# Side-chain requirements for a minibinder against a GAF domain protein

A surface that mixes hydrophobic and charged groups poses a particular problem for a binder, which must cover the nonpolar side chains without stripping water from charges it cannot pair. The site studied here, on a GAF domain-containing protein from *Limnoglobus roseus*, was of this kind. A short helix and its neighboring loops presented leucine, methionine, alanine and phenylalanine among histidine, glutamate and arginine.

Target sequence: MHTPPDAARDQLEAVLDRDGVRPALAFLNGTSGHRFSALFSFAADHTRNLYFYDRQNPDVAEGADHPIELTYCVYVREEGGPFLLADATVDERVMLHAAQFRVQSYCGVPLLSPTGQVVGTLCHYDVEPVEVRPEALALMLHFADLLARRGGCW

Starting minibinder, 68 residues: MEEEEEHDFIKGKFNKKEREALRKQFLKNFGEKTRNESVSDIEFFEILLNFLKKYSKLKGSEEFKKLL

Modelled complex:
């Protein structure tokens, strides 16, 4: 059953306020078809994993840090906006990118500092092709906005 | 500075036809490593980068032409 957008936004915010960021990330993951969801901050030339959720292994709370060039997050940083990739095997933008052989889908949105700088990413991704639905993307953008309003307390 | 970003390097060195051919050859040579959990993401990136640097140096050669 599809949750109406207003109700999902209220639920996400309530989970974030009550239970914290990782439970909210898990709720957000449940609104998408992707297996993985994560929050990364940018530290010079790499991503630092802040929060990680794998729906097939929900007890695994720690993701990995990577050089940003090994992740599709590089496109979020460079473009300053969402980067949506439904199927890496056919998308020319990621032809021969190192991630294309292990990560087939990605939906990432920027995390902004109080001054509007892109300082990280919120993303869903999978080892299989997956399209993000518009309502799930809208919820990602809402979560990123909630986090930005908290002044980088995430 | 920006010269060593993976995606910019690839687009600047190879056209679309060349990138498709290189992708197929990479999977032929190293496809098993894409599925091998013992190969770290950093190690995998180094393999791909070395592969691409090899063919950048071979551009115009008979070996490179055979990929096309």
């Amino acid at each position: 059953m599809h949750t109406p957008p207003d109700a999902a936004r209220d639920q996400l915010e309530a989970v974030l306020d009550r239970d914290g960021v990782r439970p909210a990330l898990a709720f957000l993951n449940g609104t998408s078809g992707h297996r993985f969801s994560a929050l990364f901050s940018f530290a010079a030339d790499h991503t630092r994993n802040l929060y990680f959720y794998d729906r097939q292994n929900p007890d695994v709370a720690e993701g990995a840090d990577h050089p940003i060039e090994l992740t599709y997050c590089v496109y979020v940083r460079e473009e300053g906006g969402p980067f949506l990739l439904a199927d890496a095997t056919v998308d020319e933008r990621v032809m021969l990118h190192a991630a294309q052989f292990r990560v087939q889908s990605y939906c990432g949105v920027p995390l902004l500092s109080p001054t509007g700088q892109v300082v990280g990413t919120l993303c869903h991704y999978d080892v299989e092709p997956v399209e993000v639905r518009p309502e799930a993307l809208a919820l990602m953008l809402h979560f990123a906005d909630l986090l930005a309003r908290r002044g980088g307390c995430w | 500075m920006e010269e060593e970003e993976e995606h910019d390097f690839i687009k600047g060195k190879f056209n679309k036809k060349e990138r498709e051919a290189l992708r197929k050859q990479f999977l032929k040579n190293f496809g098993e490593k894409t599925r091998n959990e013992s190969v770290s993401d950093i190690e995998f990136f180094e393999i791909l980068l070395n592969f691409l640097k090899k063919y950048s140096k071979l551009k115009g050669s008979e070996e490179f032409k055979k990929l096309l």

All complexes were computer models, so both the structures and the binding outcomes were predicted rather than measured. Each mutant was made from, and compared with, the best design up to that point, termed the baseline.

## 1. K11D

Lys11 lay in helix 1 of the starting binder, which could not be placed reliably on the target and so had no assignable contacts. The K11D mutant performed about as well as the baseline in silico. Its placement was also uncertain, and the charge reversal was not kept.

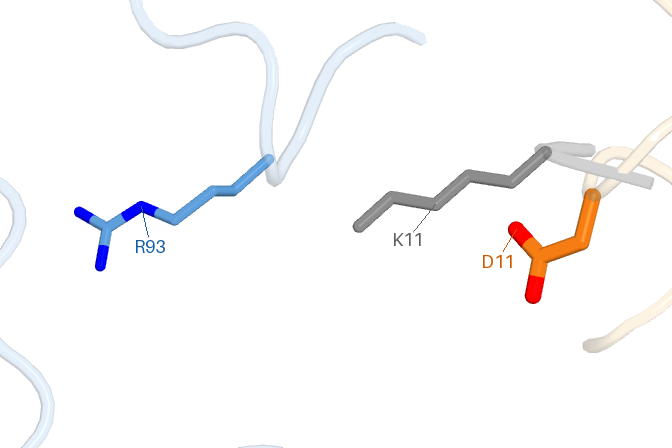
The K11D mutation near target Arg93, with the old side chain in gray, the new one in orange and the target in blue. Here and below, any dashes link polar atoms that lie close in one sampled model; only those that persist from model to model count as bonds in the text.

## 2. R23Q/D41K

This pair neutralized binder Arg23 in helix 2 and reversed the charge of Asp41 in helix 3, neither of which had defined partners. The mutant underperformed in silico. With no dependable model of the complex, the loss could not be traced to either mutation.

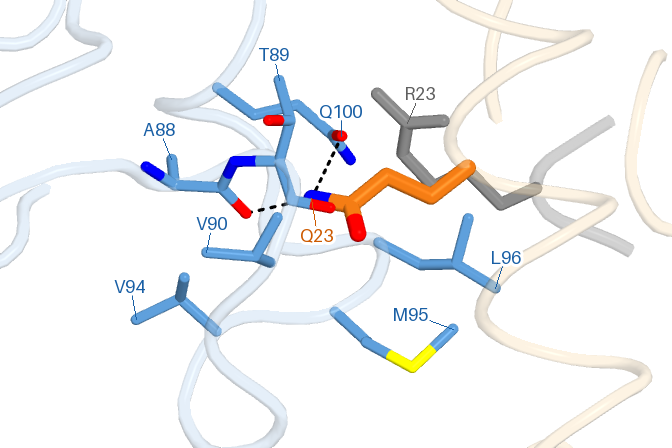
The R23Q mutation, with target residues including Thr89, Met95, Leu96 and Gln100.

## 3. L27D

Binder Leu27, in helix 2 and likewise without known contacts, became aspartate. In silico, L27D underperformed the starting design. The binding mode remained unresolved, although the low helix propensity of aspartate offered one possible reason.

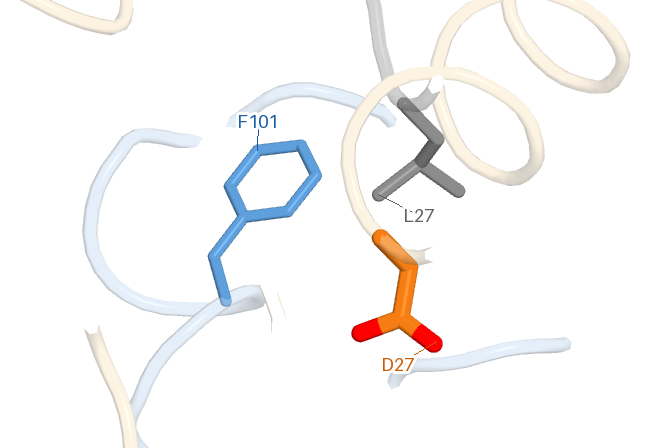
The L27D mutation beside target Phe101.

## 4. E4Y/R19Q

Two charged binder residues with no established partners, Glu4 in helix 1 and Arg19 in helix 2, became tyrosine and glutamine. This mutant outperformed the starting design in silico by a wide margin and became the baseline.

The binder now adopted a defined position, with Tyr4 against target Pro67, Glu69 and Leu70, and Gln19 against target Met95 and Leu96. Tyrosine may have supplied a broad contact surface while removing a negative charge near Glu69, and neutral glutamine may have suited its hydrophobic neighbors better than arginine. Their contributions could not be separated.

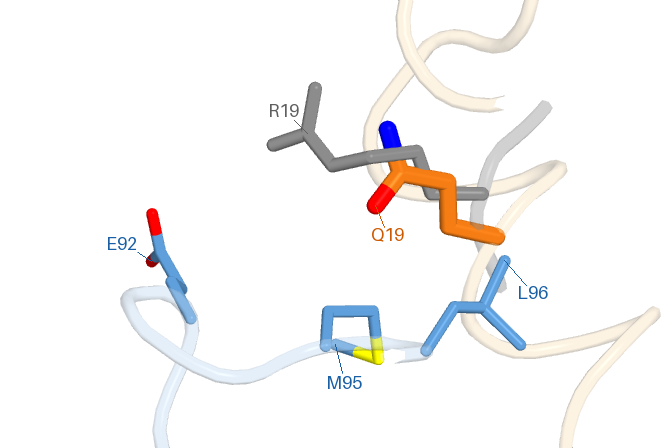
The R19Q mutation with target Glu92, Met95 and Leu96.

## 5. E20L/F45L

Binder Glu20, in helix 2, rested against target Met95, while Phe45, in helix 3, met target Leu70 and Ala98. Changing both to leucine gave a mutant that greatly underperformed in silico.

Leu20 only grazed Met95, and Leu45 retained Leu70 but no longer reached Ala98. Elsewhere, binder Asp41 and Phe44 gained contacts, while binder Met1 lost one with target Asp45. Leucine may have been too small to replace the ring at position 45, though either mutation could have contributed.

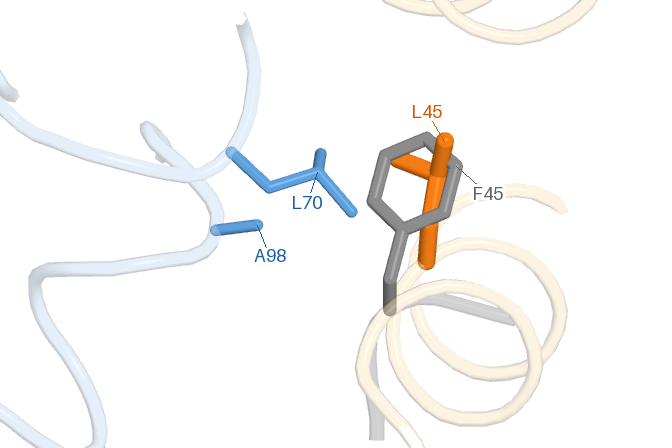
The F45L mutation with target Leu70 and Ala98.

## 6. R23L

In the baseline, binder Arg23 lay along target Thr89, Met95, Gln100 and Phe101. With leucine in its place, the design underperformed severely in silico and lost its defined position on the target. A bulky, branched hydrophobe may have fitted this partly polar surface less readily than flexible arginine.

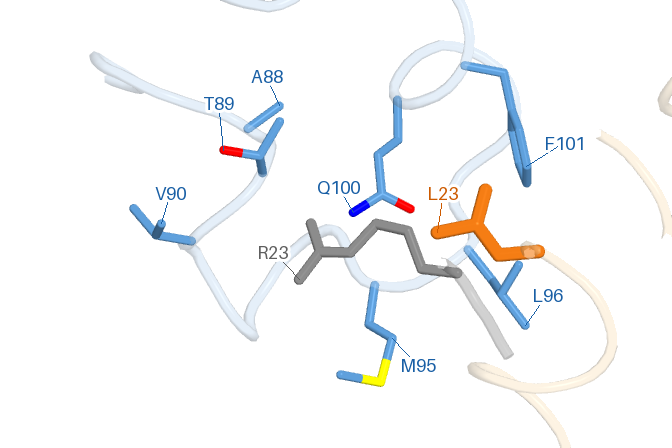
The R23L mutation among target residues including Thr89, Met95, Gln100 and Phe101.

## 7. L52Y

Binder Leu52, in helix 3, made only marginal contact with target Leu96. The L52Y mutant underperformed the baseline heavily in silico, and no reliable complex emerged. So slight an original contact did not explain the loss; the larger ring perhaps disturbed the packing of the binder's own helices.

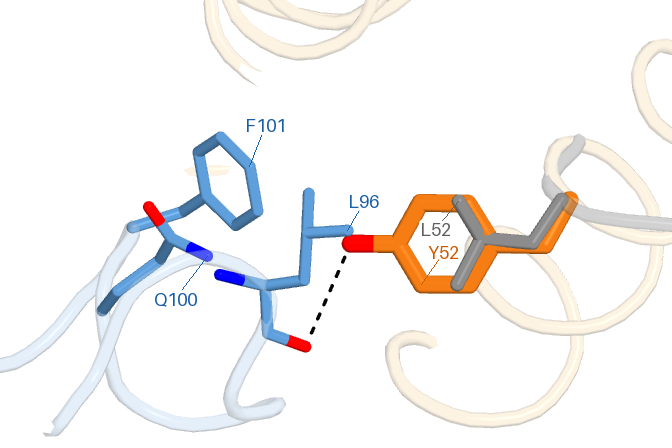
The L52Y mutation with target Leu96, Gln100 and Phe101.

## 8. R23W

Tryptophan was substituted for binder Arg23, the residue spanning target Thr89, Met95, Gln100 and Phe101. In silico, this mutant underperformed by a large margin. As with leucine, its orientation became uncertain, suggesting that the position accommodated hydrophobic bulk poorly, whether aliphatic or aromatic.

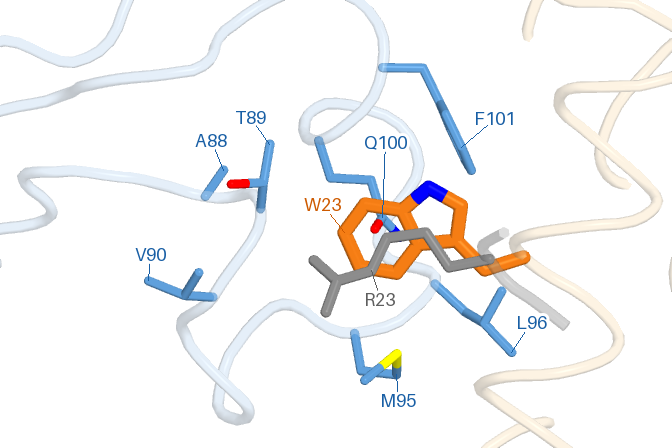
The R23W mutation, with target Thr89, Met95, Gln100 and Phe101 among the residues drawn.

## 9. D41M

Binder Asp41 lay against target His66, to which it was hydrogen-bonded, and formed a salt bridge with target Arg102. The D41M mutant outperformed the baseline in silico and was carried forward.

Met41 still touched both residues and also reached target Leu70 and Ala98. Binder Phe44 gained contact with Ala98 as well. In helix 1, Met1 and Tyr4 lost contact with target Asp45 and Pro67, respectively, and Asp8 no longer sat near the like charge of target Glu69. Broader nonpolar coverage probably outweighed the lost polar bonds, whose benefit is often offset by the cost of dehydrating the charges.

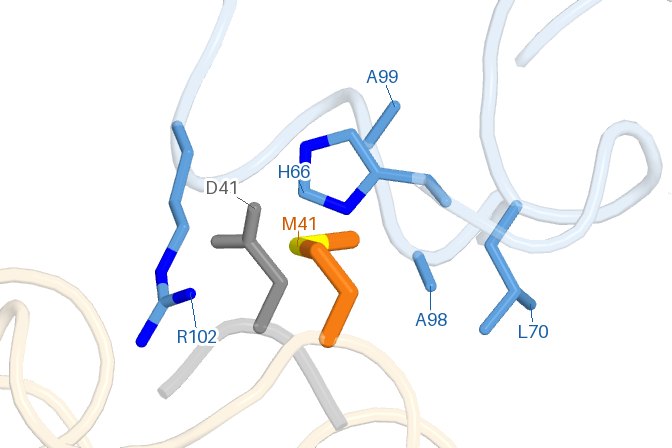
The D41M mutation with target His66, Leu70, Ala98, Ala99 and Arg102.

## 10. F44I

One turn along helix 3, binder Phe44 contacted target Ala98 and Phe101. With isoleucine here, the design outperformed its predecessor in silico and became the baseline.

Ile44 itself merely brushed target Ala98, Phe101 and Arg102. However, binder Thr34 gained a hydrogen bond to the backbone of target Phe101, Met41 reached target Ala99, and Leu48 reached target Leu96, although binder Lys33 lost a backbone hydrogen bond to Arg102. The benefit therefore seemed indirect, with the smaller side chain allowing its neighbors to settle against the target.

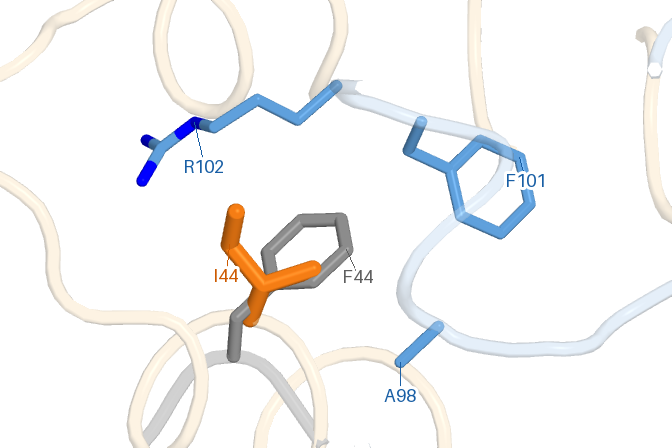
The F44I mutation with target Ala98, Phe101 and Arg102.

## 11. H7R/L48K

Binder His7, in helix 1, hydrogen-bonded to the backbone of target Leu96, and Leu48, in helix 3, sat against target Leu96, Ala98 and Phe101. The H7R/L48K mutant drastically underperformed in silico and could not be positioned with confidence. Lysine would be costly to bury among these hydrophobes, and arginine might not have reproduced the hydrogen-bond geometry of histidine, but neither effect was isolated.

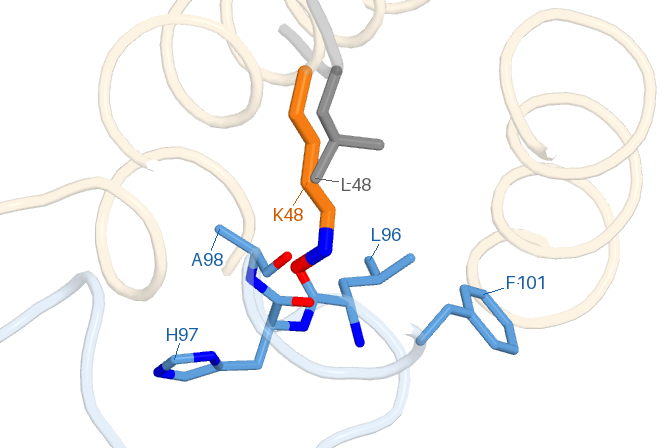
The L48K mutation with target Leu96, His97, Ala98 and Phe101.

## 12. Q19V/T34D

Both mutations fell in binder helix 2. Gln19 contacted target Met95 and Leu96, while Thr34 lay against target Phe101, hydrogen-bonded to that residue's backbone, and bonded through its own backbone to target Arg102. In silico, the double mutant greatly underperformed.

Val19 kept both partners, whereas Asp34 made no persistent contact with the target. New contacts from binder Arg23 and Ile44 did not compensate. A carboxylate beside the Phe101 ring was the likelier cause, though a cost from valine could not be excluded.

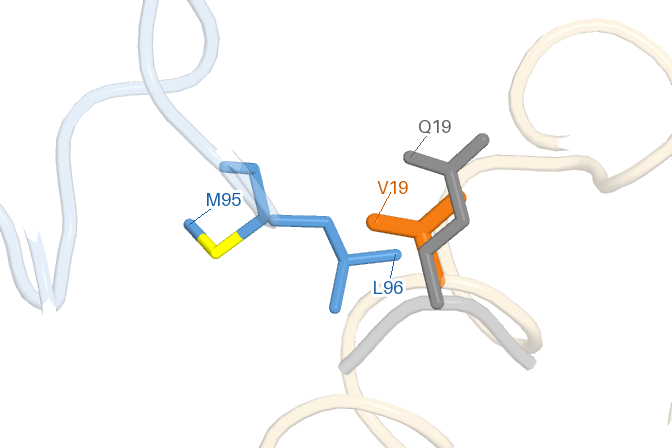
The Q19V mutation with target Met95 and Leu96.

## 13. T34V

Binder Thr34, the partner of target Phe101 and Arg102, was changed to valine, which has a similar shape but no hydroxyl. The mutant roughly matched the baseline in silico and was not adopted.

Val34 lost the hydrogen bond to Phe101 but still lay against it and kept the backbone bond to Arg102, which binder Ile44 now also contacted more fully. Shape and backbone pairing thus appeared more important than the hydroxyl.

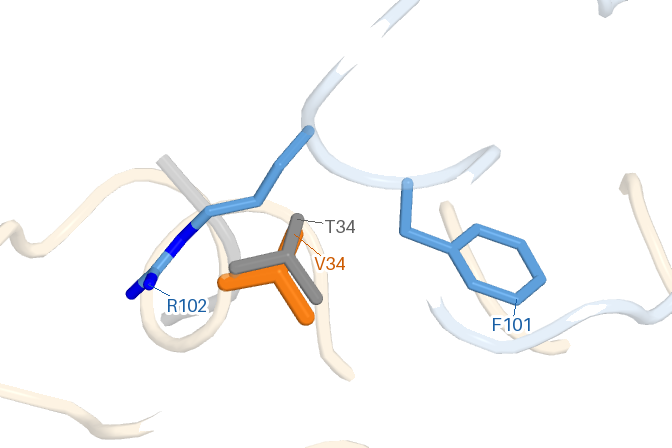
The T34V mutation with target Phe101 and Arg102.

## 14. L48F

Phenylalanine replaced binder Leu48, which faced target Leu96, Ala98 and Phe101. The resulting design underperformed in silico.

Phe48 kept the same partners, but the surrounding interface shifted. Despite some new contacts, binder Lys11 and Thr34 lost their hydrogen bonds to the target backbone, and binder Arg23 parted from Phe101. The larger ring may have prevented the neighboring helices from seating as before.

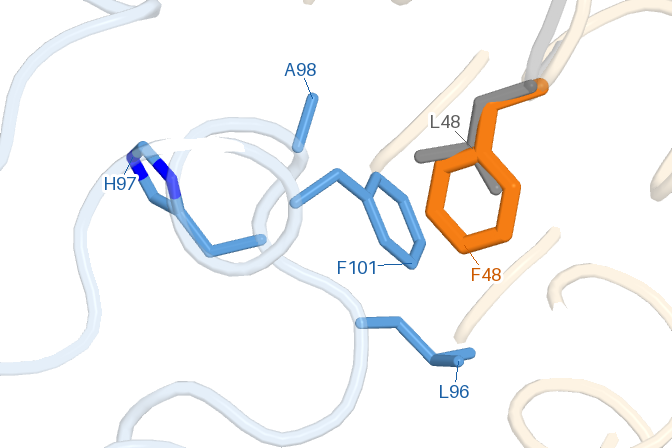
The L48F mutation with target Leu96, His97, Ala98 and Phe101.

## 15. Y4L/R23A

This pair shortened binder Tyr4, which touched target Glu69 and Leu70, and binder Arg23, which touched target Thr89, Met95, Gln100 and Phe101. Performance in silico was essentially unchanged, and the baseline stood.

Leu4 retained only Glu69 and Ala23 only Phe101, while binder Leu52 moved against target Leu96. Unless the mutations offset each other, the extensive contacts of Arg23 were dispensable. The losses with leucine and tryptophan at position 23 therefore probably reflected what was introduced more than what was removed.

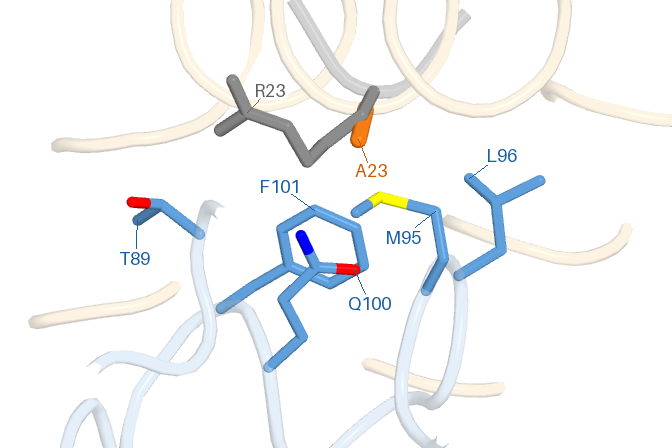
The R23A mutation with target Thr89, Met95, Leu96, Gln100 and Phe101.

## 16. E20I

Binder Glu20, adjoining target Met95, became isoleucine. This mutant was on a par with the baseline in silico and was not retained.

Ile20 kept the Met95 contact; elsewhere, binder Arg23 gained a hydrogen bond to target Gln100, and Thr34 lost its bond to target Phe101. Tolerance of a hydrophobe at position 20 suggested, without proving, that F45L had been the damaging half of E20L/F45L.

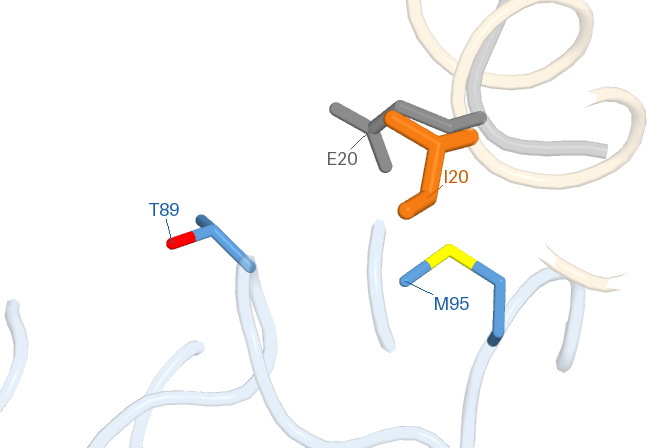
The E20I mutation with target Thr89 and Met95.

## 17. L27E

Binder Leu27, which leaned against target Phe101, was replaced with glutamate. In silico, the mutant neither outperformed nor underperformed appreciably, so the baseline remained.

Glu27 scarcely reached Phe101, implying that this contact contributed little. Negative charge alone was thus an unlikely explanation for the L27D result. Glutamate suits helices better than aspartate does, although the two were tested in different backgrounds.

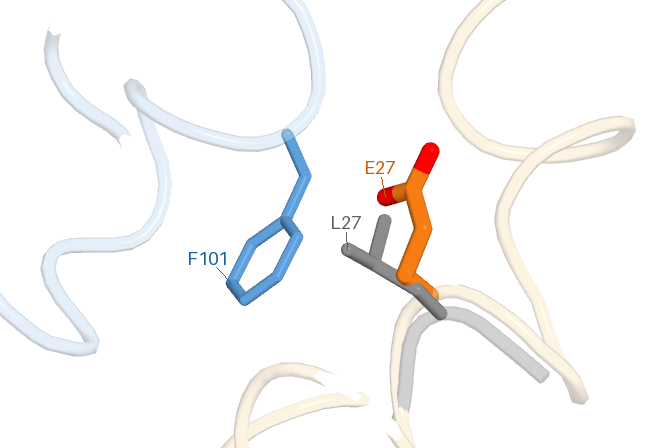
The L27E mutation beside target Phe101.

## The best design and the preferences of the site

The best design was E4Y/R19Q/D41M/F44I, which far outperformed the starting binder in silico and had a confidently predicted interface.

Final sequence: MEEYEEHDFIKGKFNKKEQEALRKQFLKNFGEKTRNESVSMIEIFEILLNFLKKYSKLKGSEEFKKLL

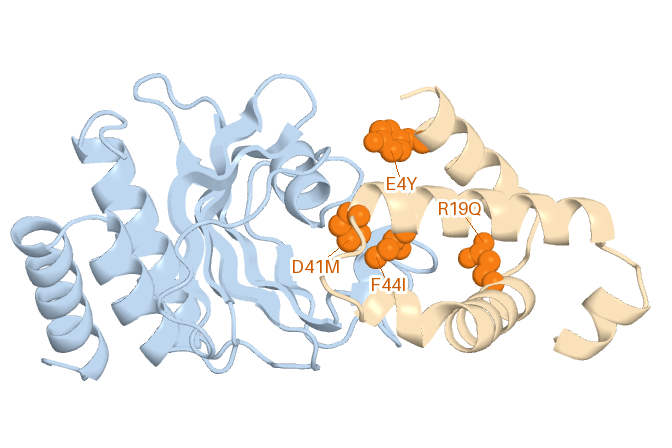
The whole final complex, with the target in pale blue, the binder in pale orange and the side chains that differ from the start as orange spheres.

The predictions favored a binder that covered target Leu70, Met95, Leu96, Ala98 and Phe101 with side chains of closely fitting size. Binder helix 3 carried the nonpolar center: flexible methionine at 41, probably an aromatic ring at 45, and leucine at 48. At both 44 and 48, an aliphatic residue was preferred to phenylalanine.

Around this center, binder His7 and Lys11 hydrogen-bonded to the target backbone, Lys16 paired with target Glu92, and the backbones of Thr34, Asn36 and Val39 engaged target Arg102, although these interactions were not tested individually. The models favored uncharged residues at binder positions 4 and 19, introduced together as tyrosine and glutamine, and a compact, neutral threonine or valine at 34. Positions 20 and 27 accepted either glutamate or an aliphatic side chain.

Predicted binding suffered with bulky hydrophobes at binder position 23, tyrosine at 52 and, in the starting background, aspartate at 27. On the weaker evidence of double mutants, aspartate at 34 and lysine at 41 or 48 were also best avoided, as each would bring a charge against the nonpolar part of the site.